# Fitting a helical minibinder to a MerR regulator

The target is a DNA-binding transcriptional regulator of the MerR family, from Actinomycetes: MSFYSPAQVSEETGFSIDTLRYYEKIGLLPDVGRTAGGRRRFSDDNLNLLRLLRCLRDTGMPIADMLRFVQLLRAGEERRRERLAVLREHDRRVSEQIARLREHQRLIRHKIDVYERAGCAPGS

The starting design is a 74-residue minibinder: PSEPERELLRVIDEPLEFLQRADRAGTPLSPEQRERLDRLFDELDEAMRRFARDERRRGGGSSSLSFIAAFSNN

Modelled complex:
Amino acid sequence: MSFYSPAQVSEETGFSIDTLRYYEKIGLLPDVGRTAGGRRRFSDDNLNLLRLLRCLRDTGMPIADMLRFVQLLRAGEERRRERLAVLREHDRRVSEQIARLREHQRLIRHKIDVYERAGCAPGS
Amino acid sequence: PSEPERELLRVIDEPLEFLQRADRAGTPLSPEQRERLDRLFDELDEAMRRFARDERRRGGGSSSLSFIAAFSNN
Repeated sequence: MSFYSPAQVSEETGFSIDTLRYYEKIGLLPDVGRTAGGRRRFSDDNLNLLRLLRCLRDTGMPIADMLRFVQLLRAGEERRRERLAVLREHDRRVSEQIARLREHQRLIRHKIDVYERAGCAPGS
Repeated sequence: PSEPERELLRVIDEPLEFLQRADRAGTPLSPEQRERLDRLFDELDEAMRRFARDERRRGGGSSSLSFIAAFSNN
């Protein structure tokens, strides 16, 4: 069983110590252990959850949905279908964002093409 | 949603948005930024306590955020 200090977790996950404090405060990061001296001691399960939360945060999942997902995760196997529903709804939202970005990318590529033709045009 | 729930939903993102901007900057928080973050945490704590009290008064378990009341009992 591996244990990590707050500094090690921050380095491994990219979350600042203040963000870890916030996540713990609101219930996104449950079951954080303590040393005999009272210092935070993170488990592998904590790190695995943080990596998932990073993914969900970076793809724009609302904080309320992240909180619901963590609560469902702690509820175990009988809530697996509900956890899946949360992730499927998020996947749908991400797919919509990708489609919008691809449309914008098409416009950007068109503009690049216009500029490249102008750069090949005589004397302009 | 109850007034305490609306308030909690409004304030719960503020520390995260602040921290996301600081994380992207990649630098330690200034003393001024630290004070602002502490105030945001205080506001969040108050909102969470109000929500927990309202959930108990209403019989509990009616909101998607009801699990916050369980965490706030300490």

The site includes a helical stretch of the target bearing D18, T19, R21, Y22, K25 and I26, along with R57 and a patch around I63, L67 and Q71. Binder helices 1 and 2 flank the target's Y22, while helix 3 reaches toward its L67 and Q71. All structures and binding effects here are model predictions, not experimental findings.

Each mutant is made from, and compared with, the best design so far, called the working design.

## Helix 1 beside the target's Y22

What does L19→S do in binder helix 1?

Result: It is predicted to weaken binding. The leucine rests against the target's D18, T19 and Y22, whereas the serine mutant cannot be placed reliably on the target. Serine probably leaves too little nonpolar surface to fill this spot.

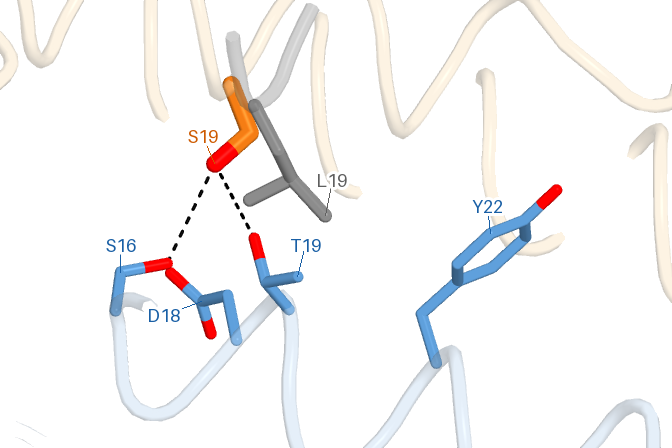
L19→S near target S16, D18, T19 and Y22, with the old side chain gray, the new one orange and target residues blue. Each close-up shows one of several predicted models, with close polar atoms joined by dashes; only those that persist from model to model count as bonds in the text.

How does L19→Y fare together with I12→L, also in helix 1?

Result: Predicted affinity falls. In the working design, I12 makes a backbone hydrogen bond to the target's Y22, and L19 lies against the same residue. The mutant has no dependable bound structure. Tyrosine may be too bulky at position 19, but this pair cannot separate the two mutations.

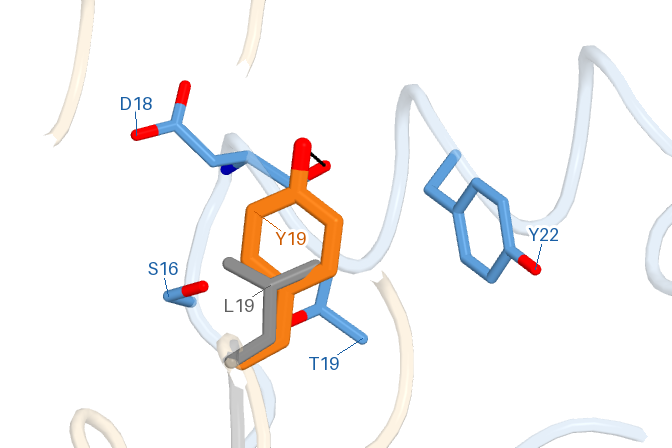
L19→Y with target S16, D18, T19 and Y22.

What happens with L16→S in helix 1 and S72→A in helix 3?

Result: The pair is predicted to be beneficial, and both mutations enter the working design. Binder L16 touches the target's Y22 and R57; the serine keeps Y22 and meets I63 in place of R57. Position 72 makes no lasting contact either way, although alanine generally suits a helix better than serine. The contacts give no clear reason for the gain.

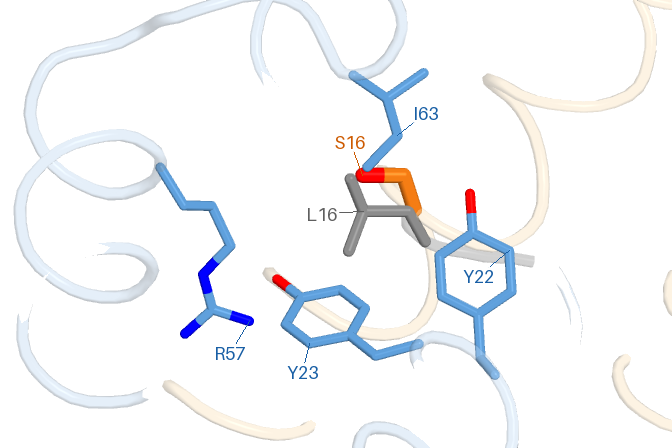
L16→S with target Y22, Y23, R57 and I63.

## Contacts along helices 1 and 3

What is the effect of L9→N in helix 1 with F67→V in helix 3?

Result: The combination is predicted to be neutral and is not kept. Binder L9 only grazes the target's A64, and asparagine loses that touch. Binder F67 lies against the target's L67 and Q71, while the shorter valine just brushes L67. The binder's neighboring I68 now contacts target L67, which may make up for the missing ring.

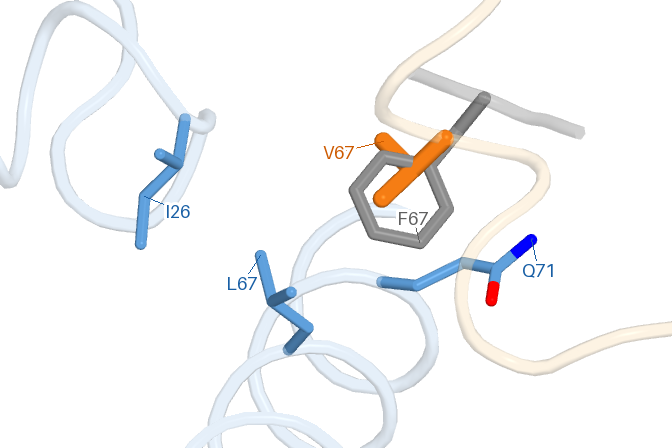
Binder F67→V with target I26, L67 and Q71.

How does the binder respond to L19→M?

Result: Predicted affinity falls sharply. Methionine touches the same target residues as leucine: D18, T19 and Y22. Elsewhere, binder D38 and F41 gain contacts with the target's R21, but binder I12 loses target I26 and binder L44 loses target K25. One reading is that the longer, unbranched side chain changes how both helices sit. Keeping the same neighbors need not mean keeping the same fit.

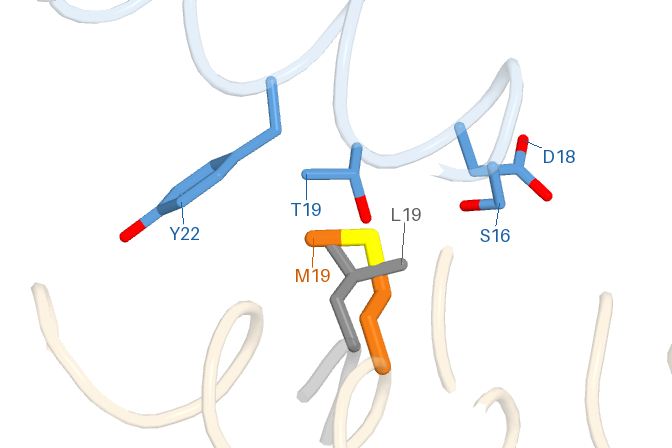
L19→M with target S16, D18, T19 and Y22.

What about P15→T and Q20→V, both in helix 1?

Result: Together they are predicted to strengthen binding greatly, and both are carried forward. Threonine keeps the proline's contact with the target's Y22, and valine keeps the glutamine's contact with its R57. Binder S16 also gains a hydrogen bond to Y22.

Proline lacks a backbone NH and distorts helices, so replacing it may let this turn settle against the target. Valine offers a compact nonpolar surface that could suit the hydrocarbon stem of R57. Either mutation, or both, could be responsible.

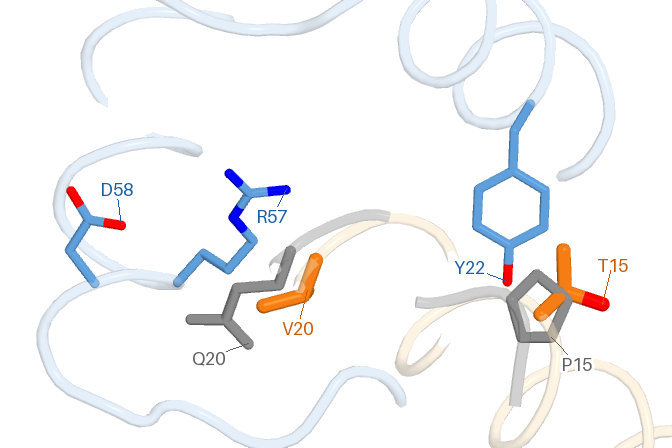
Q20→V and P15→T with target Y22, R57 and D58.

What does L65→A do in helix 3?

Result: It is predicted to be tolerated, with no real gain, so leucine stays. Binder L65 makes only glancing contact with the target's L67, and alanine makes none that persists. That touch appears to contribute little.

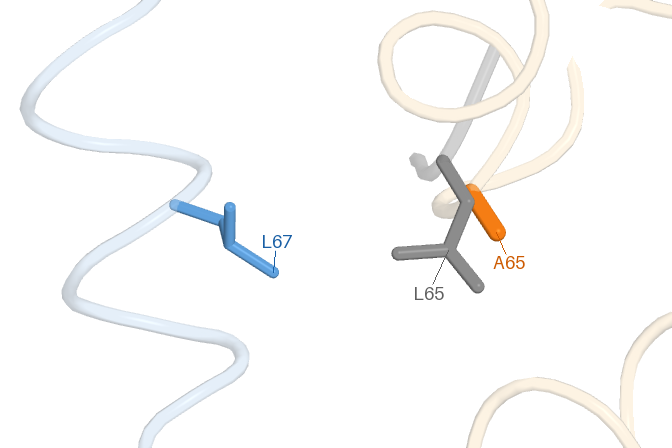
L65→A with target L67.

What follows from L19→F in helix 1?

Result: This mutation is predicted to be deleterious. In the current working design, leucine contacts the target's D18 and Y22. Phenylalanine reaches T19 as well, but binder M48 loses target K25. The rigid ring may nudge the binder out of its preferred position. With smaller, longer and aromatic replacements all faring worse, this spot seems to select for leucine's shape.

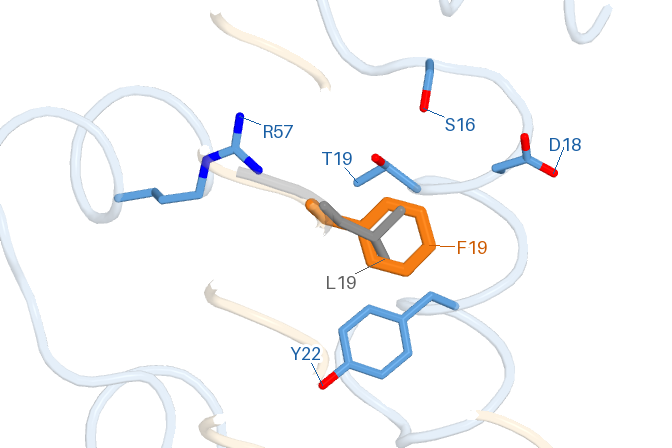
L19→F with target S16, D18, T19, Y22 and R57.

## Charged partners and the surface around Y22

How do S16→E and A22→G in binder helix 1 affect the design?

Result: They are predicted to weaken binding. Glutamate gives up the serine's contacts with target Y22, including the hydrogen bond, but keeps I63. It adds a hydrogen bond to target Y23 and a salt bridge to R57, while binder D23 picks up target F15.

Binder position 22 has no persistent target contact with either residue. Glycine there could destabilize the helix, or the glutamate could pay too much to shed its water. Either way, a new salt bridge does not guarantee a better design.

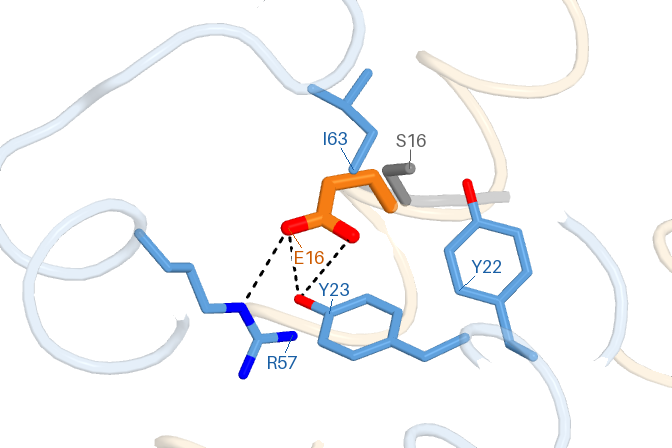
Binder S16→E with target Y22, Y23, R57 and I63.

What comes of R34→E in helix 2 with F67→I in helix 3?

Result: The pair is predicted to be damaging. Binder R34 forms a salt bridge with the target's D18, despite lying near the like-charged R21; glutamate engages neither. Isoleucine at binder position 67 keeps target Q71 but loses L67, and binder S16 loses target I63. Since valine was tolerated at position 67 in an earlier pair, the charge reversal is the likelier cause, though it is not isolated.

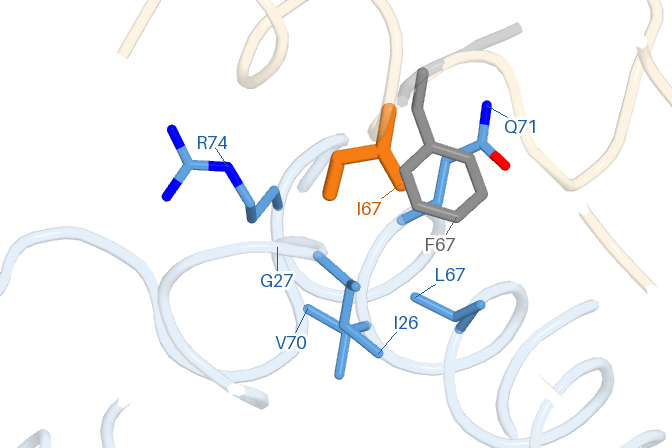
Binder F67→I with target I26, G27, L67, V70, Q71 and R74.

What does I12→L do on its own?

Result: Predicted affinity rises, and the mutation joins the working design. Both residues make the backbone hydrogen bond to the target's Y22 and touch its L67. Leucine gives up target I63 but settles against Y22 and I26. Branching one carbon farther from the backbone seems to suit this hydrophobic patch. This also points to tyrosine as the problem in the earlier I12→L, L19→Y mutant, although the background has since changed.

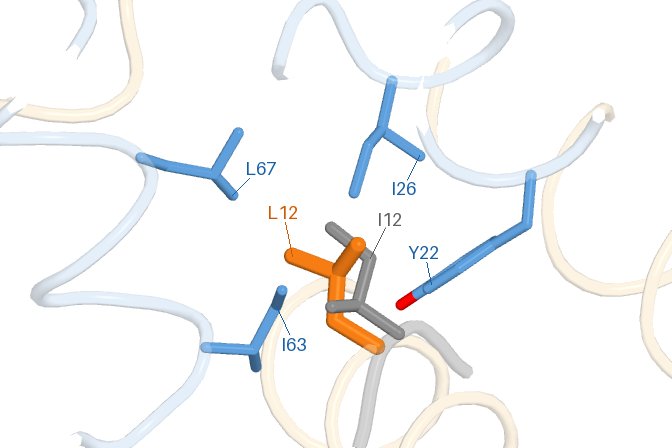
I12→L with target Y22, I26, I63 and L67.

How do L37→K and F41→Y fare in helix 2?

Result: The combination is predicted to be severely deleterious. Lysine keeps the leucine's contact with target D18 and adds a salt bridge, but binder R34 loses its own bridge to that residue. Tyrosine hydrogen-bonds to the D18 backbone, abandoning the phenylalanine's packing against target R21, Y22 and K25. Binder L19 also loses target T19.

The lysine may merely displace an existing charge partner, while the hydroxyl may draw the ring from its seat. Their separate costs are unknown.

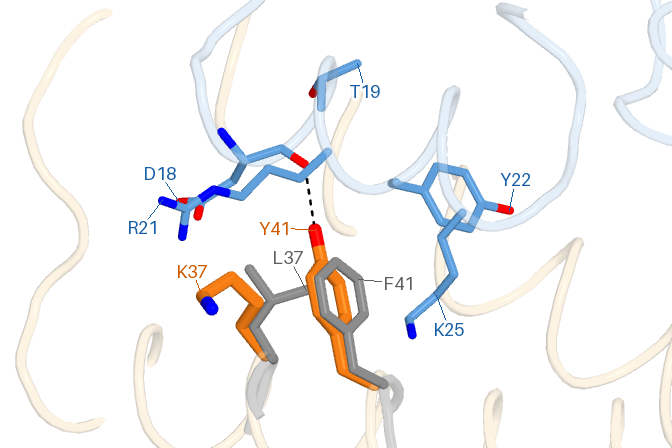
F41→Y and L37→K with target D18, T19, R21, Y22 and K25.

## The I63 patch and the K25 side

What happens with S16→F in helix 1 and S64→P in a binder loop?

Result: Predicted affinity is about unchanged, and neither is adopted. Phenylalanine replaces the hydrogen bond to target Y22 with packing against Y22, R57, I63 and M66. Position 64 skims the target's R68 as either serine or proline. There appears to be room for a ring at position 16, but filling it brings no net benefit in this pair.

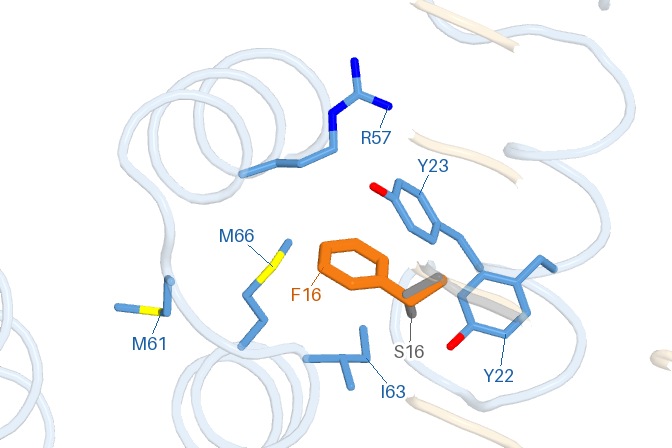
Binder S16→F with target Y22, Y23, R57, M61, I63 and M66.

What do M48→Q in helix 2 and N73→G near the C terminus do?

Result: They are predicted to be neutral, so the working design stands. Binder M48 now only brushes target K25, and glutamine loses that contact. Position 73 stays off the target. Elsewhere, binder L44 loses target K25 and I26, binder F71 shifts from target G27 to I26, and binder F67 gains target R68. These outer contacts seem able to rearrange at little cost.

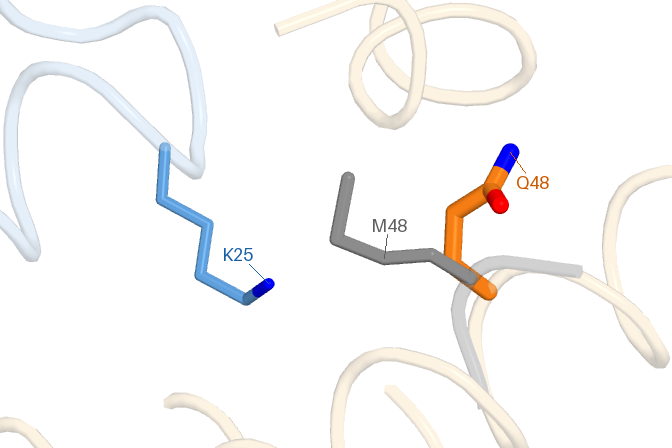
M48→Q with target K25.

What about S16→A in helix 1 with L65→F in helix 3?

Result: This pair is predicted to be tolerated, without improvement, and is set aside. Alanine cannot make the serine's side-chain hydrogen bond to target Y22, but it touches Y22 and I63. Phenylalanine turns a faint contact with target L67 into fuller packing against A64 and L67. The hydrogen bond looks dispensable, unless the added packing masks its loss.

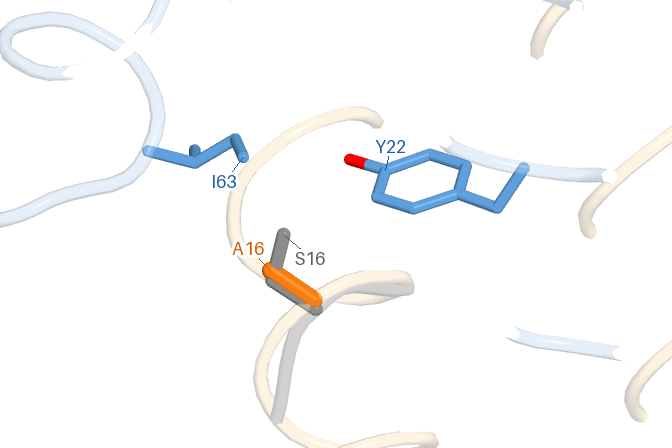
Binder S16→A with target Y22 and I63.

How does the design take L29→I in a loop and F41→W in helix 2?

Result: The predicted effect is neutral, and neither mutation is retained. Position 29 grazes target D18 before and after. Tryptophan preserves the phenylalanine's contacts with target R21, Y22 and K25, although binder L44 loses target I26. A larger ring evidently fits, so size alone is unlikely to explain the outcome of the F41→Y pair.

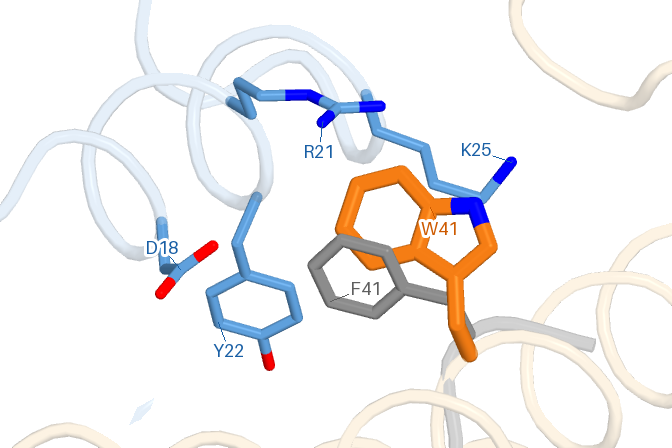
F41→W with target D18, R21, Y22 and K25.

What happens when S16→F is paired with D13→I in helix 1?

Result: The pair is predicted to weaken binding drastically. In the working design, D13 lightly touches target I63 and binder S16 hydrogen-bonds to target Y22. The mutant yields no trustworthy bound arrangement. Because S16→F was tolerated with another partner, suspicion falls on D13→I or on the combination. Two bulky hydrophobic residues a helical turn apart might crowd each other, but no contacts are available to confirm this.

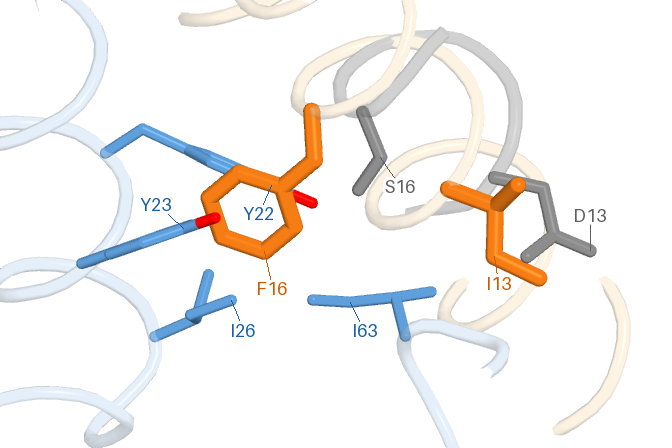
S16→F and D13→I, laid onto the working design's pose, with target Y22, Y23, I26 and I63.

## What this target wants from a binder

The best design overall carries I12→L, P15→T, L16→S, Q20→V and S72→A. It has a confidently modelled interface and is predicted to bind far better than the start.

Its sequence is: PSEPERELLRVLDETSEFLVRADRAGTPLSPEQRERLDRLFDELDEAMRRFARDERRRGGGSSSLSFIAAFANN

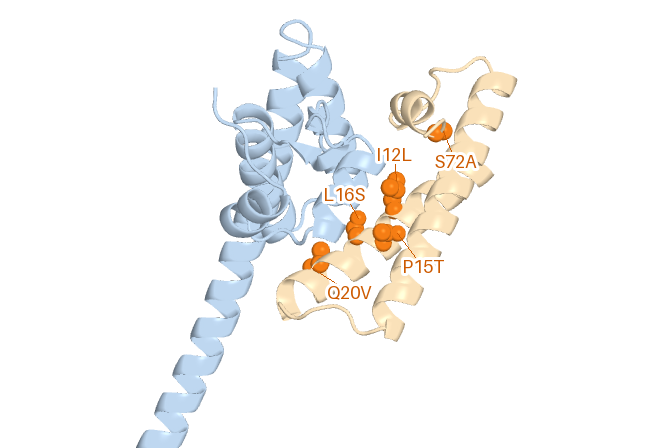
The final complex, with the target pale blue, the binder pale orange and the side chains that differ from the start as orange spheres.

The predictions favor a close, largely nonpolar fit around the target's Y22. Binder position 19 prefers leucine over every alternative tried, and position 12 prefers leucine to isoleucine. Threonine at 15 and valine at 20 are favored as a pair. Position 41 suits a ring that lies across target R21, Y22 and K25, either phenylalanine or tryptophan, with binder L37 and L44 packing nearby.

Polar contacts border this core. Binder R34 pairs with target D18, and binder D45 with target K25. Binder D23 pairs with target R57 and hydrogen-bonds to target S16 and T19. D23 and D45 were never varied, so their value is inferred from structure alone.

There is more freedom at binder position 16, where serine is retained but alanine and phenylalanine each appear in neutral pairs. Positions 48 and 65 also look permissive, as does 67 to a degree.

The predictions argue against replacing L19. They also call for caution with changes seen only in deleterious pairs: reversing the charge at 34, putting glycine in helix 1 alongside glutamate at 16, combining bulky hydrophobic residues at 13 and 16, and trading the packing at 37 and 41 for polar bonds.